Nanobody design against a PRD domain-containing protein from Paenibacillus

A single lysine stood out on this mostly helical site, which otherwise offered hydrophobic side chains and several glutamates. The target was a PRD domain-containing protein from Paenibacillus, possibly just one domain of it, and the binder was a 125-residue nanobody. All structures and outcomes here were model predictions, and none was checked by experiment.

Target: MFNLNEVMEEIPQKTEASAEKLEIVQTLLTDLRLMSEDISLSIPHTKAVIIGIHLLAFLRRVDLDEYLPEIEPEMFEELSTESIELSKRLFSSYQFPPTRKLDDAEVFFLAVHFEAAKSN

Starting nanobody: DVQLVESGGGSVQAGGSLRLSCAASGKTDGIKLMGWFRQAPGKEREGVAAGRVSGGKTYYADSVKGRFTVSLDNAENTVYLQMNSLKPEDTALYYCAASDFSSSYWFSEEVYDYWGQGTQVTVSS

Predicted structure:
């Protein structure tokens, strides 16, 4: 399981981020560590950094009111139920602005990173 | 960690050929998908081609089908991009990428874990 302090030190070395967004990512990664332990998923340091950078990109999309391209619903068949549910669970801990809805593309692409973590 | 190093970029006249290589090193035995992206000046980075490590299946953007061929050398953890019949529109910085999950969304940057620094391809008219 990843060390939160080490991950949070590395993320700003790899991408630009405001202190505000880094605080949100730290909260989300704290939640992710607990949720992944519940399902016996061990997320190594390098995957946690990649996930953190992905979450920063998500936060930028929220700020800019931008969305990832739509995905075909059948694409979820390539992902485990476990990874999909973990993605949905993590997003449910994030307080969306009133005008922003969680879409399938965000659920899908975050879940891809959870699938990649299971392979290692 | 995985490190990706691209090579083989350069300048060529339209109609020419180039072969790009990307060597993966480090903890590479988890890699399931390797691909090529490109970014032309002023444009967003786009998927070009990819190959699955298992089964050897390959994928191509419509704009390069029939001209580009991706191949993988699993023993050396190396992916190649053979680029034939090059056009000025192919001018871009070409990046290698790899994923520990073999997604059907091979053309989406979001599915890739590891990235190289890129190699420049310039095609003169």
């Amino acid at each position: 399981m990843f060390n939160l302090n080490e991950v949070m030190e590395e993320i700003p070395q790899k991408t630009e981020a405001s202190a505000e967004k880094l605080e949100i990512v730290q909260t989300l990664l704290t939640d992710l560590r607990l949720m992944s332990e519940d399902i016996s998923l061990s997320i190594p340091h390098t995957k946690a950094v990649i996930i953190g950078i992905h979450l920063l990109a998500f936060l930028r999309r929220v700020d800019l009111d931008e969305y990832l391209p739509e995905i075909e619903p059948e694409m979820f068949e390539e992902l485990s139920t476990e990874s999909i549910e973990l993605s949905k669970r993590l997003f449910s801990s994030y307080q969306f602005p009133p005008t922003r809805k969680l879409d399938d593309a965000e659920v899908f692409f975050l879940a891809v990173h959870f699938e990649a973590a299971k392979s290692n | 960690d995985v490190q990706l190093v691209e090579s083989g970029g350069g300048s060529v006249q339209a109609g020419g050929s180039l072969r790009l290589s990307c060597a993966a090193s480090g903890k590479t035995d988890g890699i399931k998908l390797m691909g090529w992206f490109r970014q032309a000046p002023g444009k967003e980075r786009e998927g070009v081609a990819a190959g699955r490590v298992s089964g050897g299946k390959t994928y191509y953007a419509d704009s390069v089908k029939g001209r580009f061929t991706v191949s993988l050398d699993n023993a050396e953890n190396t992916v190649y991009l053979q680029m034939n019949s090059l056009k000025p529109e192919d001018t871009a910085l070409y990046y290698c990428a790899a994923s520990d999950f073999s997604s059907s969304y091979w053309f989406s940057e979001e599915v890739y874990d590891y990235w190289g620094q890129g190699t420049q391809v310039t095609v003169s008219s």

Numbering ran sequentially along each chain, with no antibody scheme. The lysine was target K47, and the nanobody's CDR3 loop supplied D100 and D113 to pair with it. The same loop put F101 against target E78, L79, E115 and A116, and Y105 against a hydrophobic patch around target M75 and F109. All mutations were in the nanobody, and each mutant was compared with the best so far, called the working design.

The first mutant was Y105W+D113Q. Y105 had packed against target I71, M75, F108 and F109 and hydrogen-bonded to the E72 backbone, while D113 had paired with K47 and touched I50. Predicted affinity was far lower, and the starting sequence stayed. W105 lost F108 and the hydrogen bond, and neutral Q113 touched I50 and A116 but gave up the salt bridge. Either loss could have been responsible.

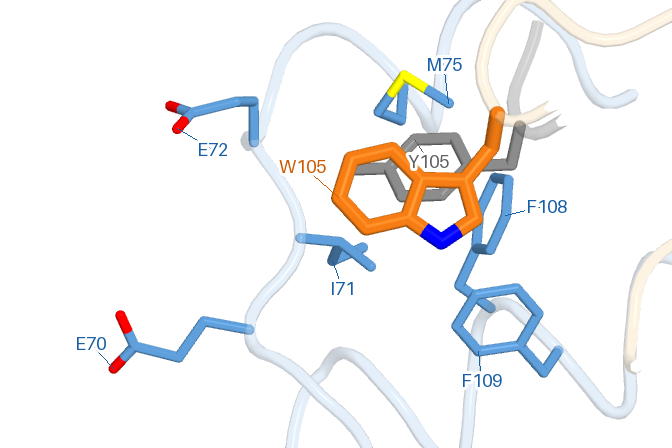
Y105W beside target I71, E72, M75, F108 and F109, with the old side chain gray, the new one orange and target residues blue. Throughout, dashed lines are the polar contacts of just the one model drawn; the text counts only contacts that most of the models share.

In D100K+S104Y, the aspartate had paired with target K47, touched A116 and hydrogen-bonded to S119 and N120, and the serine had hydrogen-bonded to E78. This mutant ranked far worse and could not be placed reliably on the target. A lysine facing K47 plausibly turned attraction into repulsion, though the bulky tyrosine may have contributed.

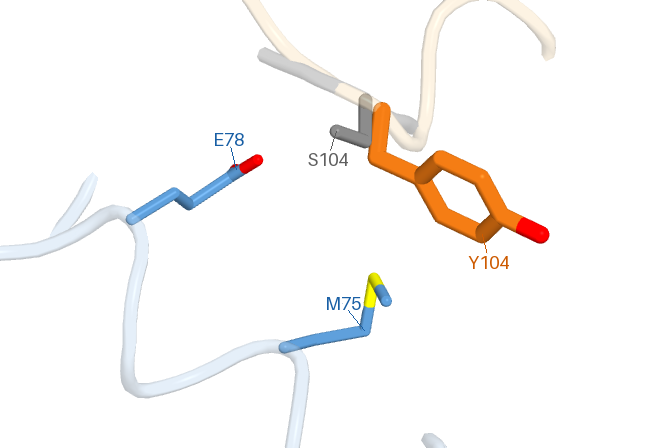
S104Y near target M75 and E78, with the mutant laid onto the earlier design's pose.

G30S+S104R changed a CDR1 glycine that had only grazed target N120, along with the serine bonded to E78. It was predicted to bind better and became the working design. R104 kept the backbone hydrogen bond to E78, added a salt bridge to it, packed against M75 and hydrogen-bonded to the E74 backbone. S30 made no lasting contact, so a long cation at this acidic edge was the likelier explanation, although neither mutation was tried alone.

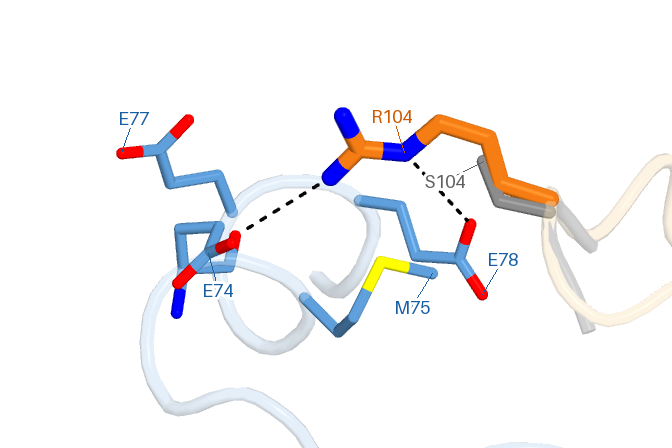
S104R with target E74, M75, E77 and E78.

Y105L replaced the tyrosine that lay across target I71, M75, F108 and F109 and bonded to the E72 backbone. The mutant ranked about the same and was not adopted. Leucine retained M75, F108 and F109 while giving up I71 and E72, which suggested that hydrophobic coverage of the patch mattered more than the ring or its hydroxyl.

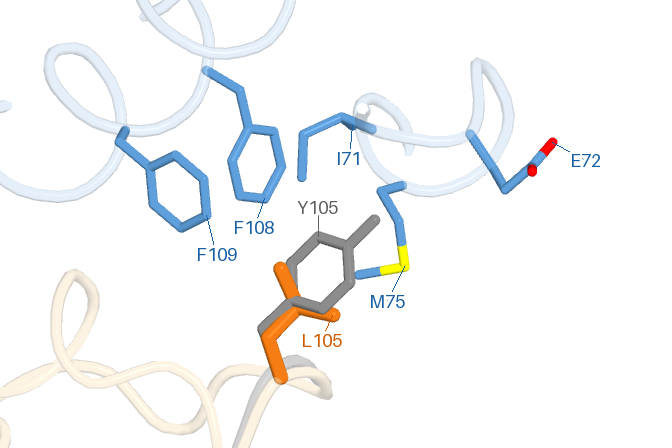
Y105L with target I71, E72, M75, F108 and F109.

Y112L altered a CDR3 residue that had scarcely reached target H113. The modelled interface deteriorated, so the tyrosine stayed. Leucine was just as marginal a contact, but nanobody Y105 lost its hydrogen bond to target E72. Y112 may have supported the loop's shape, though its direct contacts did not explain the result.

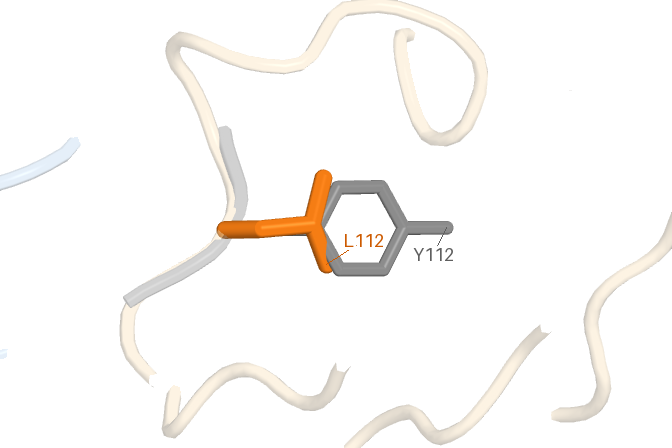
Y112L, with no target residue close enough to be drawn.

F101E+Y105K+D113F touched three regions at once. F101 had rested on target E78, L79, E115 and A116, Y105 on the hydrophobic patch, and D113 against K47, I50 and, in this design, H113. The mutant was predicted to bind far worse, had no dependable binding geometry and was dropped. An acid among glutamates, a charge on a hydrophobic surface and a lost salt bridge were all plausible causes.

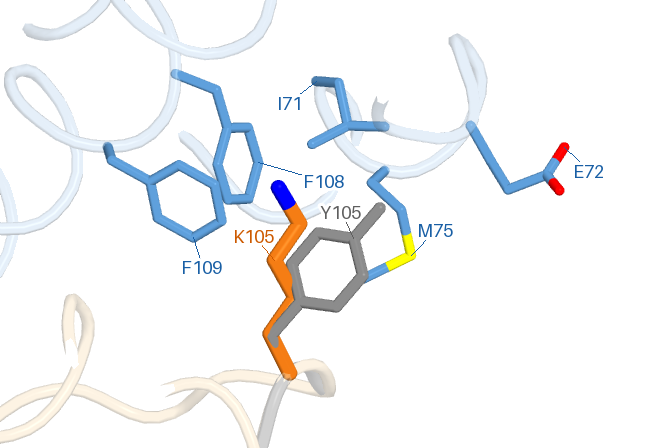
Y105K laid onto the earlier design's pose, near target I71, E72, M75, F108 and F109.

D100E lengthened the acid that had paired with target K47 and contacted A116 and S119. Predicted affinity was higher, and the mutation was carried forward. E100 kept only the salt bridge. Elsewhere, nanobody F101 gained target V112, while E110 and Y114 lost hydrogen bonds to target H113 and K47. The extra methylene may have let the loop settle more comfortably, but the contacts gave no clear explanation.

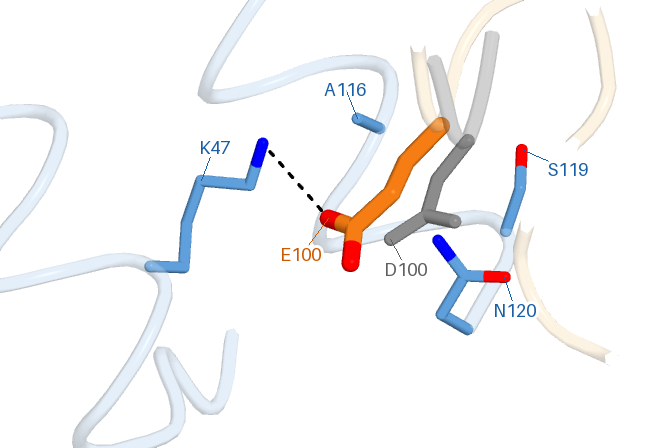
D100E with target K47, A116, S119 and N120.

Next came Y105L+S108A+E110Q. Y105 had covered the hydrophobic patch and bonded to target E72, S108 had touched F109, and E110 had packed against L68 and F109. The modelled interface improved, and all three entered the working design. L105 covered M75, F108 and F109, while A108 and Q110 kept their predecessors' partners. Shedding a hydroxyl and a charge beside F109 may have made that surface easier to bury. Y105L had been neutral in an earlier background, which pointed to the other mutations or to the combination.

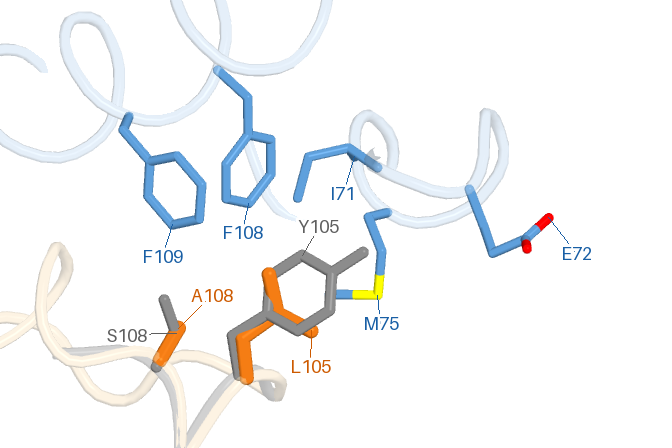
Y105L and S108A with target I71, E72, M75, F108 and F109.

E100Y+R104Y replaced the glutamate paired with target K47 and the arginine that engaged E74, M75 and E78. The pair was expected to hurt greatly and was discarded. No convincing complex emerged, probably because neither tyrosine could supply the charge it displaced.

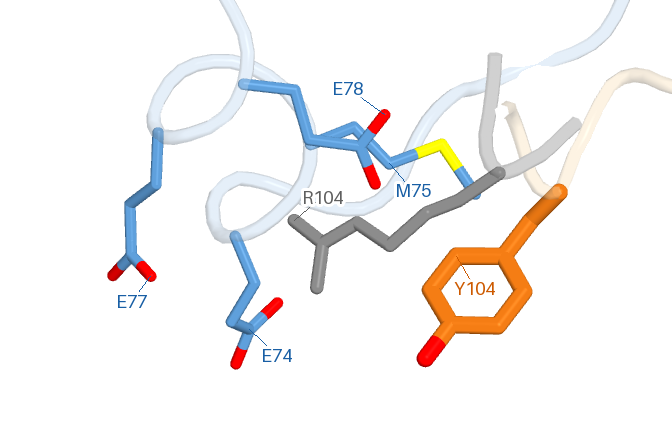
R104Y near target E74, M75, E77 and E78.

D113Y changed only the aspartate that paired with target K47 and leaned on I50. It ranked far worse, with no trustworthy placement, and the aspartate stayed. This single mutation implicated position 113 directly, likely through lost charge, added bulk or both.

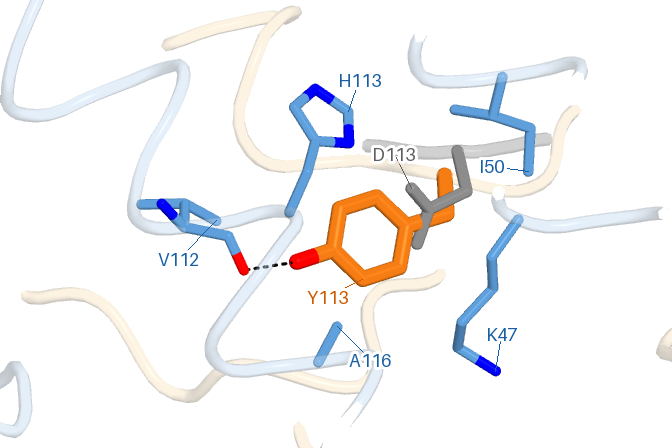
D113Y near target K47, I50, V112, H113 and A116.

In S30T+L105S+Y114R, S30 had at most brushed target N120, L105 had covered M75, F108 and F109, and Y114 now rested on T46 and I50. Predicted affinity was far lower, and the mutant was set aside. Its position on the target was uncertain. Serine was probably too small and polar for the patch, and arginine would have brought positive charge near K47.

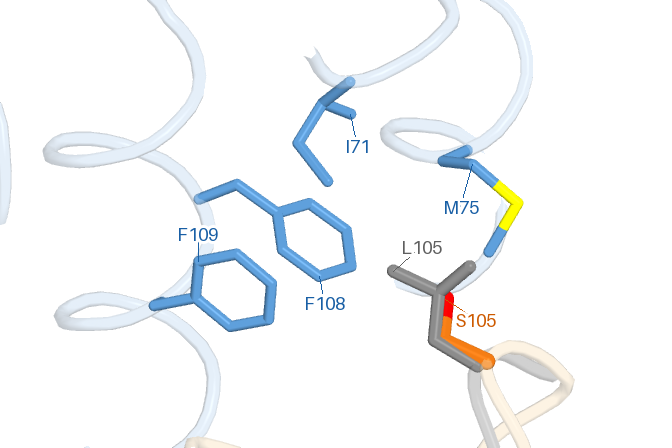
L105S near target I71, M75, F108 and F109, laid onto the earlier design's pose.

D113E extended the acid that contacted target K47 and I50. It was predicted to bind worse and was not kept. Glutamate preserved both the salt bridge and the packing, so the contacts did not account for the decline. Spacing may have been tighter here than at position 100, where the same lengthening had been favorable.

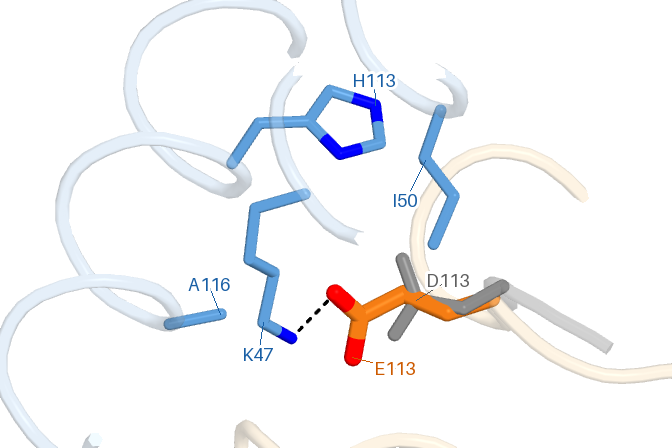
D113E with target K47, I50, H113 and A116.

S103N+Q110Y+Y114T altered a serine hydrogen-bonded to target E78, the glutamine against L68 and F109, and the tyrosine against T46 and I50. The mutant ranked far worse, leaving the working design unchanged. With no reliable structure, crowding at 103 or 110 could not be distinguished from lost packing at 114.

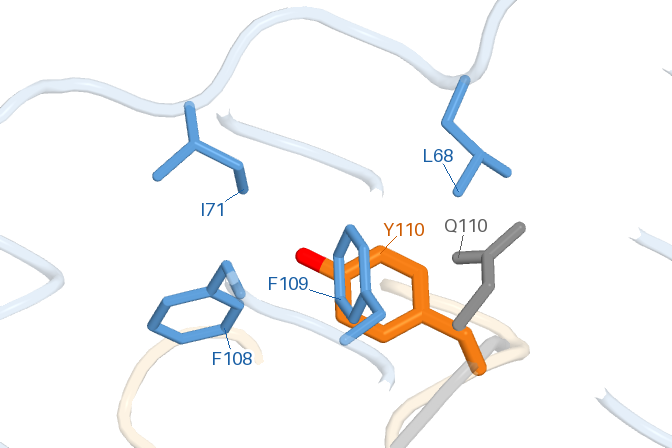
Q110Y laid onto the earlier design's pose, beside target L68, I71, F108 and F109.

L105M+Y114Q exchanged the leucine on target M75, F108 and F109 and the tyrosine on T46 and I50. The modelled interface deteriorated sharply, and neither mutation was retained. M105 kept leucine's partners and added I71, whereas Q114 left T46 and hardly met I50. Losing the tyrosine's broad face looked the likelier cause, though methionine was never tried alone.

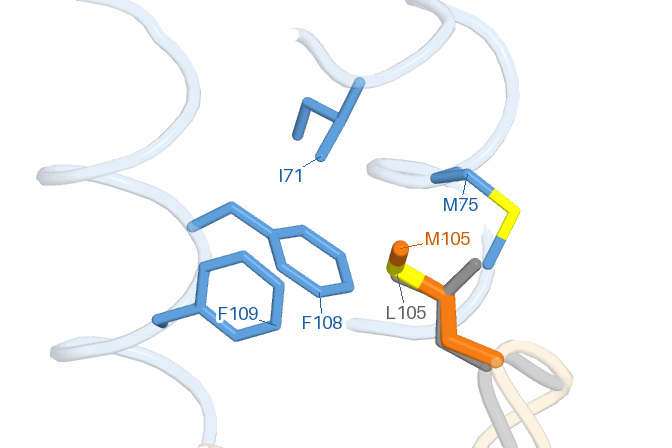
L105M with target I71, M75, F108 and F109.

R104Y+Y114W replaced the arginine at target E74, M75 and E78 and the tyrosine at T46 and I50. It was predicted to bind far worse and was dropped, with no well-defined complex to inspect. Tyrosine could not form the salt bridge to E78, and tryptophan may have been too large. Every mutant containing Y104 had fared badly, but always alongside another mutation.

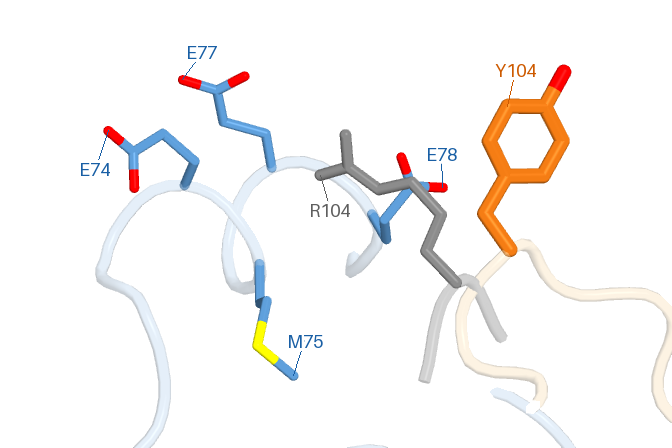
R104Y beside target E74, M75, E77 and E78.

E100R reversed the charge of the residue paired with target K47. The change was expected to hurt greatly, so glutamate remained. The nanobody again lacked a reliable placement. Repulsion from K47 was the natural inference, consistent with the earlier lysine mutant and with both acids being accepted here.

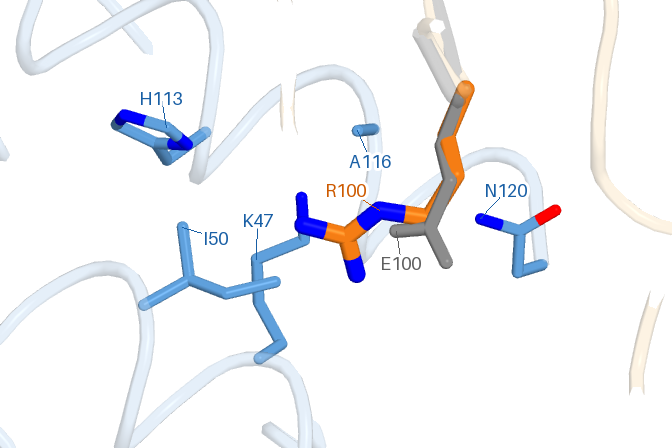
E100R laid onto the earlier design's pose, near target K47, I50, H113, A116 and N120.

L105F+A108V+D113F enlarged residues that had contacted target M75, F108 and F109, F109 alone, and K47 and I50, respectively. Predicted affinity was far lower, and the mutant was not adopted. F105 left F108 and F109 for E74 and E78 while still touching M75, and V108 added M75. F113 moved to target V112, H113 and A116. Nanobody R104 also lost M75, and V111 lost F109. The new packing apparently did not make up for the displaced contacts and the missing salt bridge.

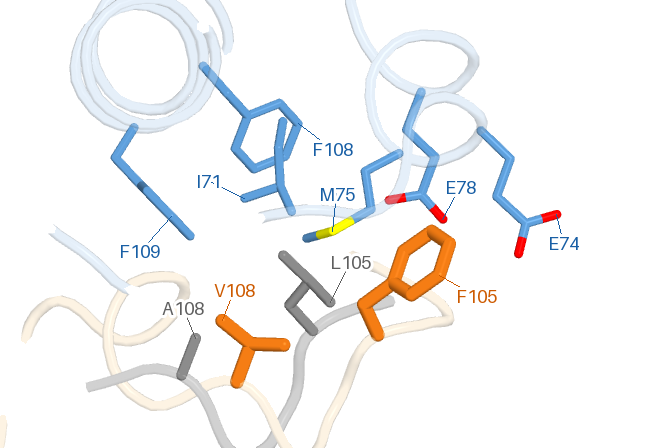
L105F and A108V with target I71, E74, M75, E78, F108 and F109.

The best design overall carried G30S+D100E+S104R+Y105L+S108A+E110Q. It ranked far better than the start, and its interface was predicted with confidence.

Final nanobody: DVQLVESGGGSVQAGGSLRLSCAASGKTDSIKLMGWFRQAPGKEREGVAAGRVSGGKTYYADSVKGRFTVSLDNAENTVYLQMNSLKPEDTALYYCAASEFSSRLWFAEQVYDYWGQGTQVTVSS

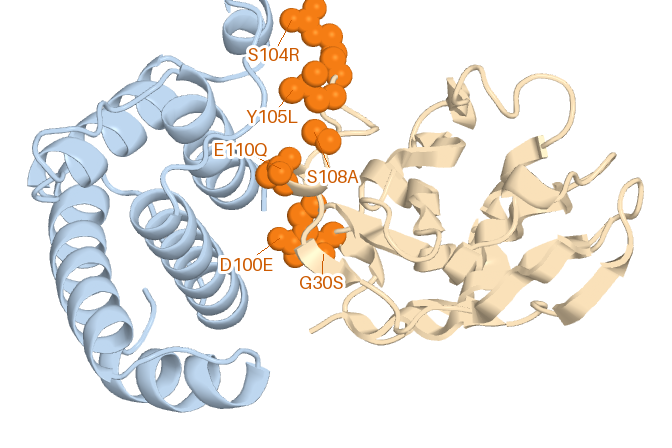
The final complex, with the target pale blue, the nanobody pale orange and side chains that differ from the start shown as orange spheres.

The predictions favored two acids facing target K47, glutamate at nanobody position 100 and aspartate at 113. Single mutations supported both choices and argued against a cation at 100 and a longer or aromatic side chain at 113. At the acidic edge around target E78, the preferred design used arginine at 104 and kept the hydrogen bond from S103, with F101 packed against target L79, V112 and E115.

On the target's M75, F108 and F109 patch, the predictions favored leucine or tyrosine at nanobody position 105, with small A108, neutral Q110 and V111 gathered around F109. They also favored keeping nanobody Y114 against target T46 and I50, and Y112 despite its minimal contact. Tyrosine at 104, charged or small polar residues at 105, and replacements for Y114 all looked best avoided, although that evidence came only from combined mutations.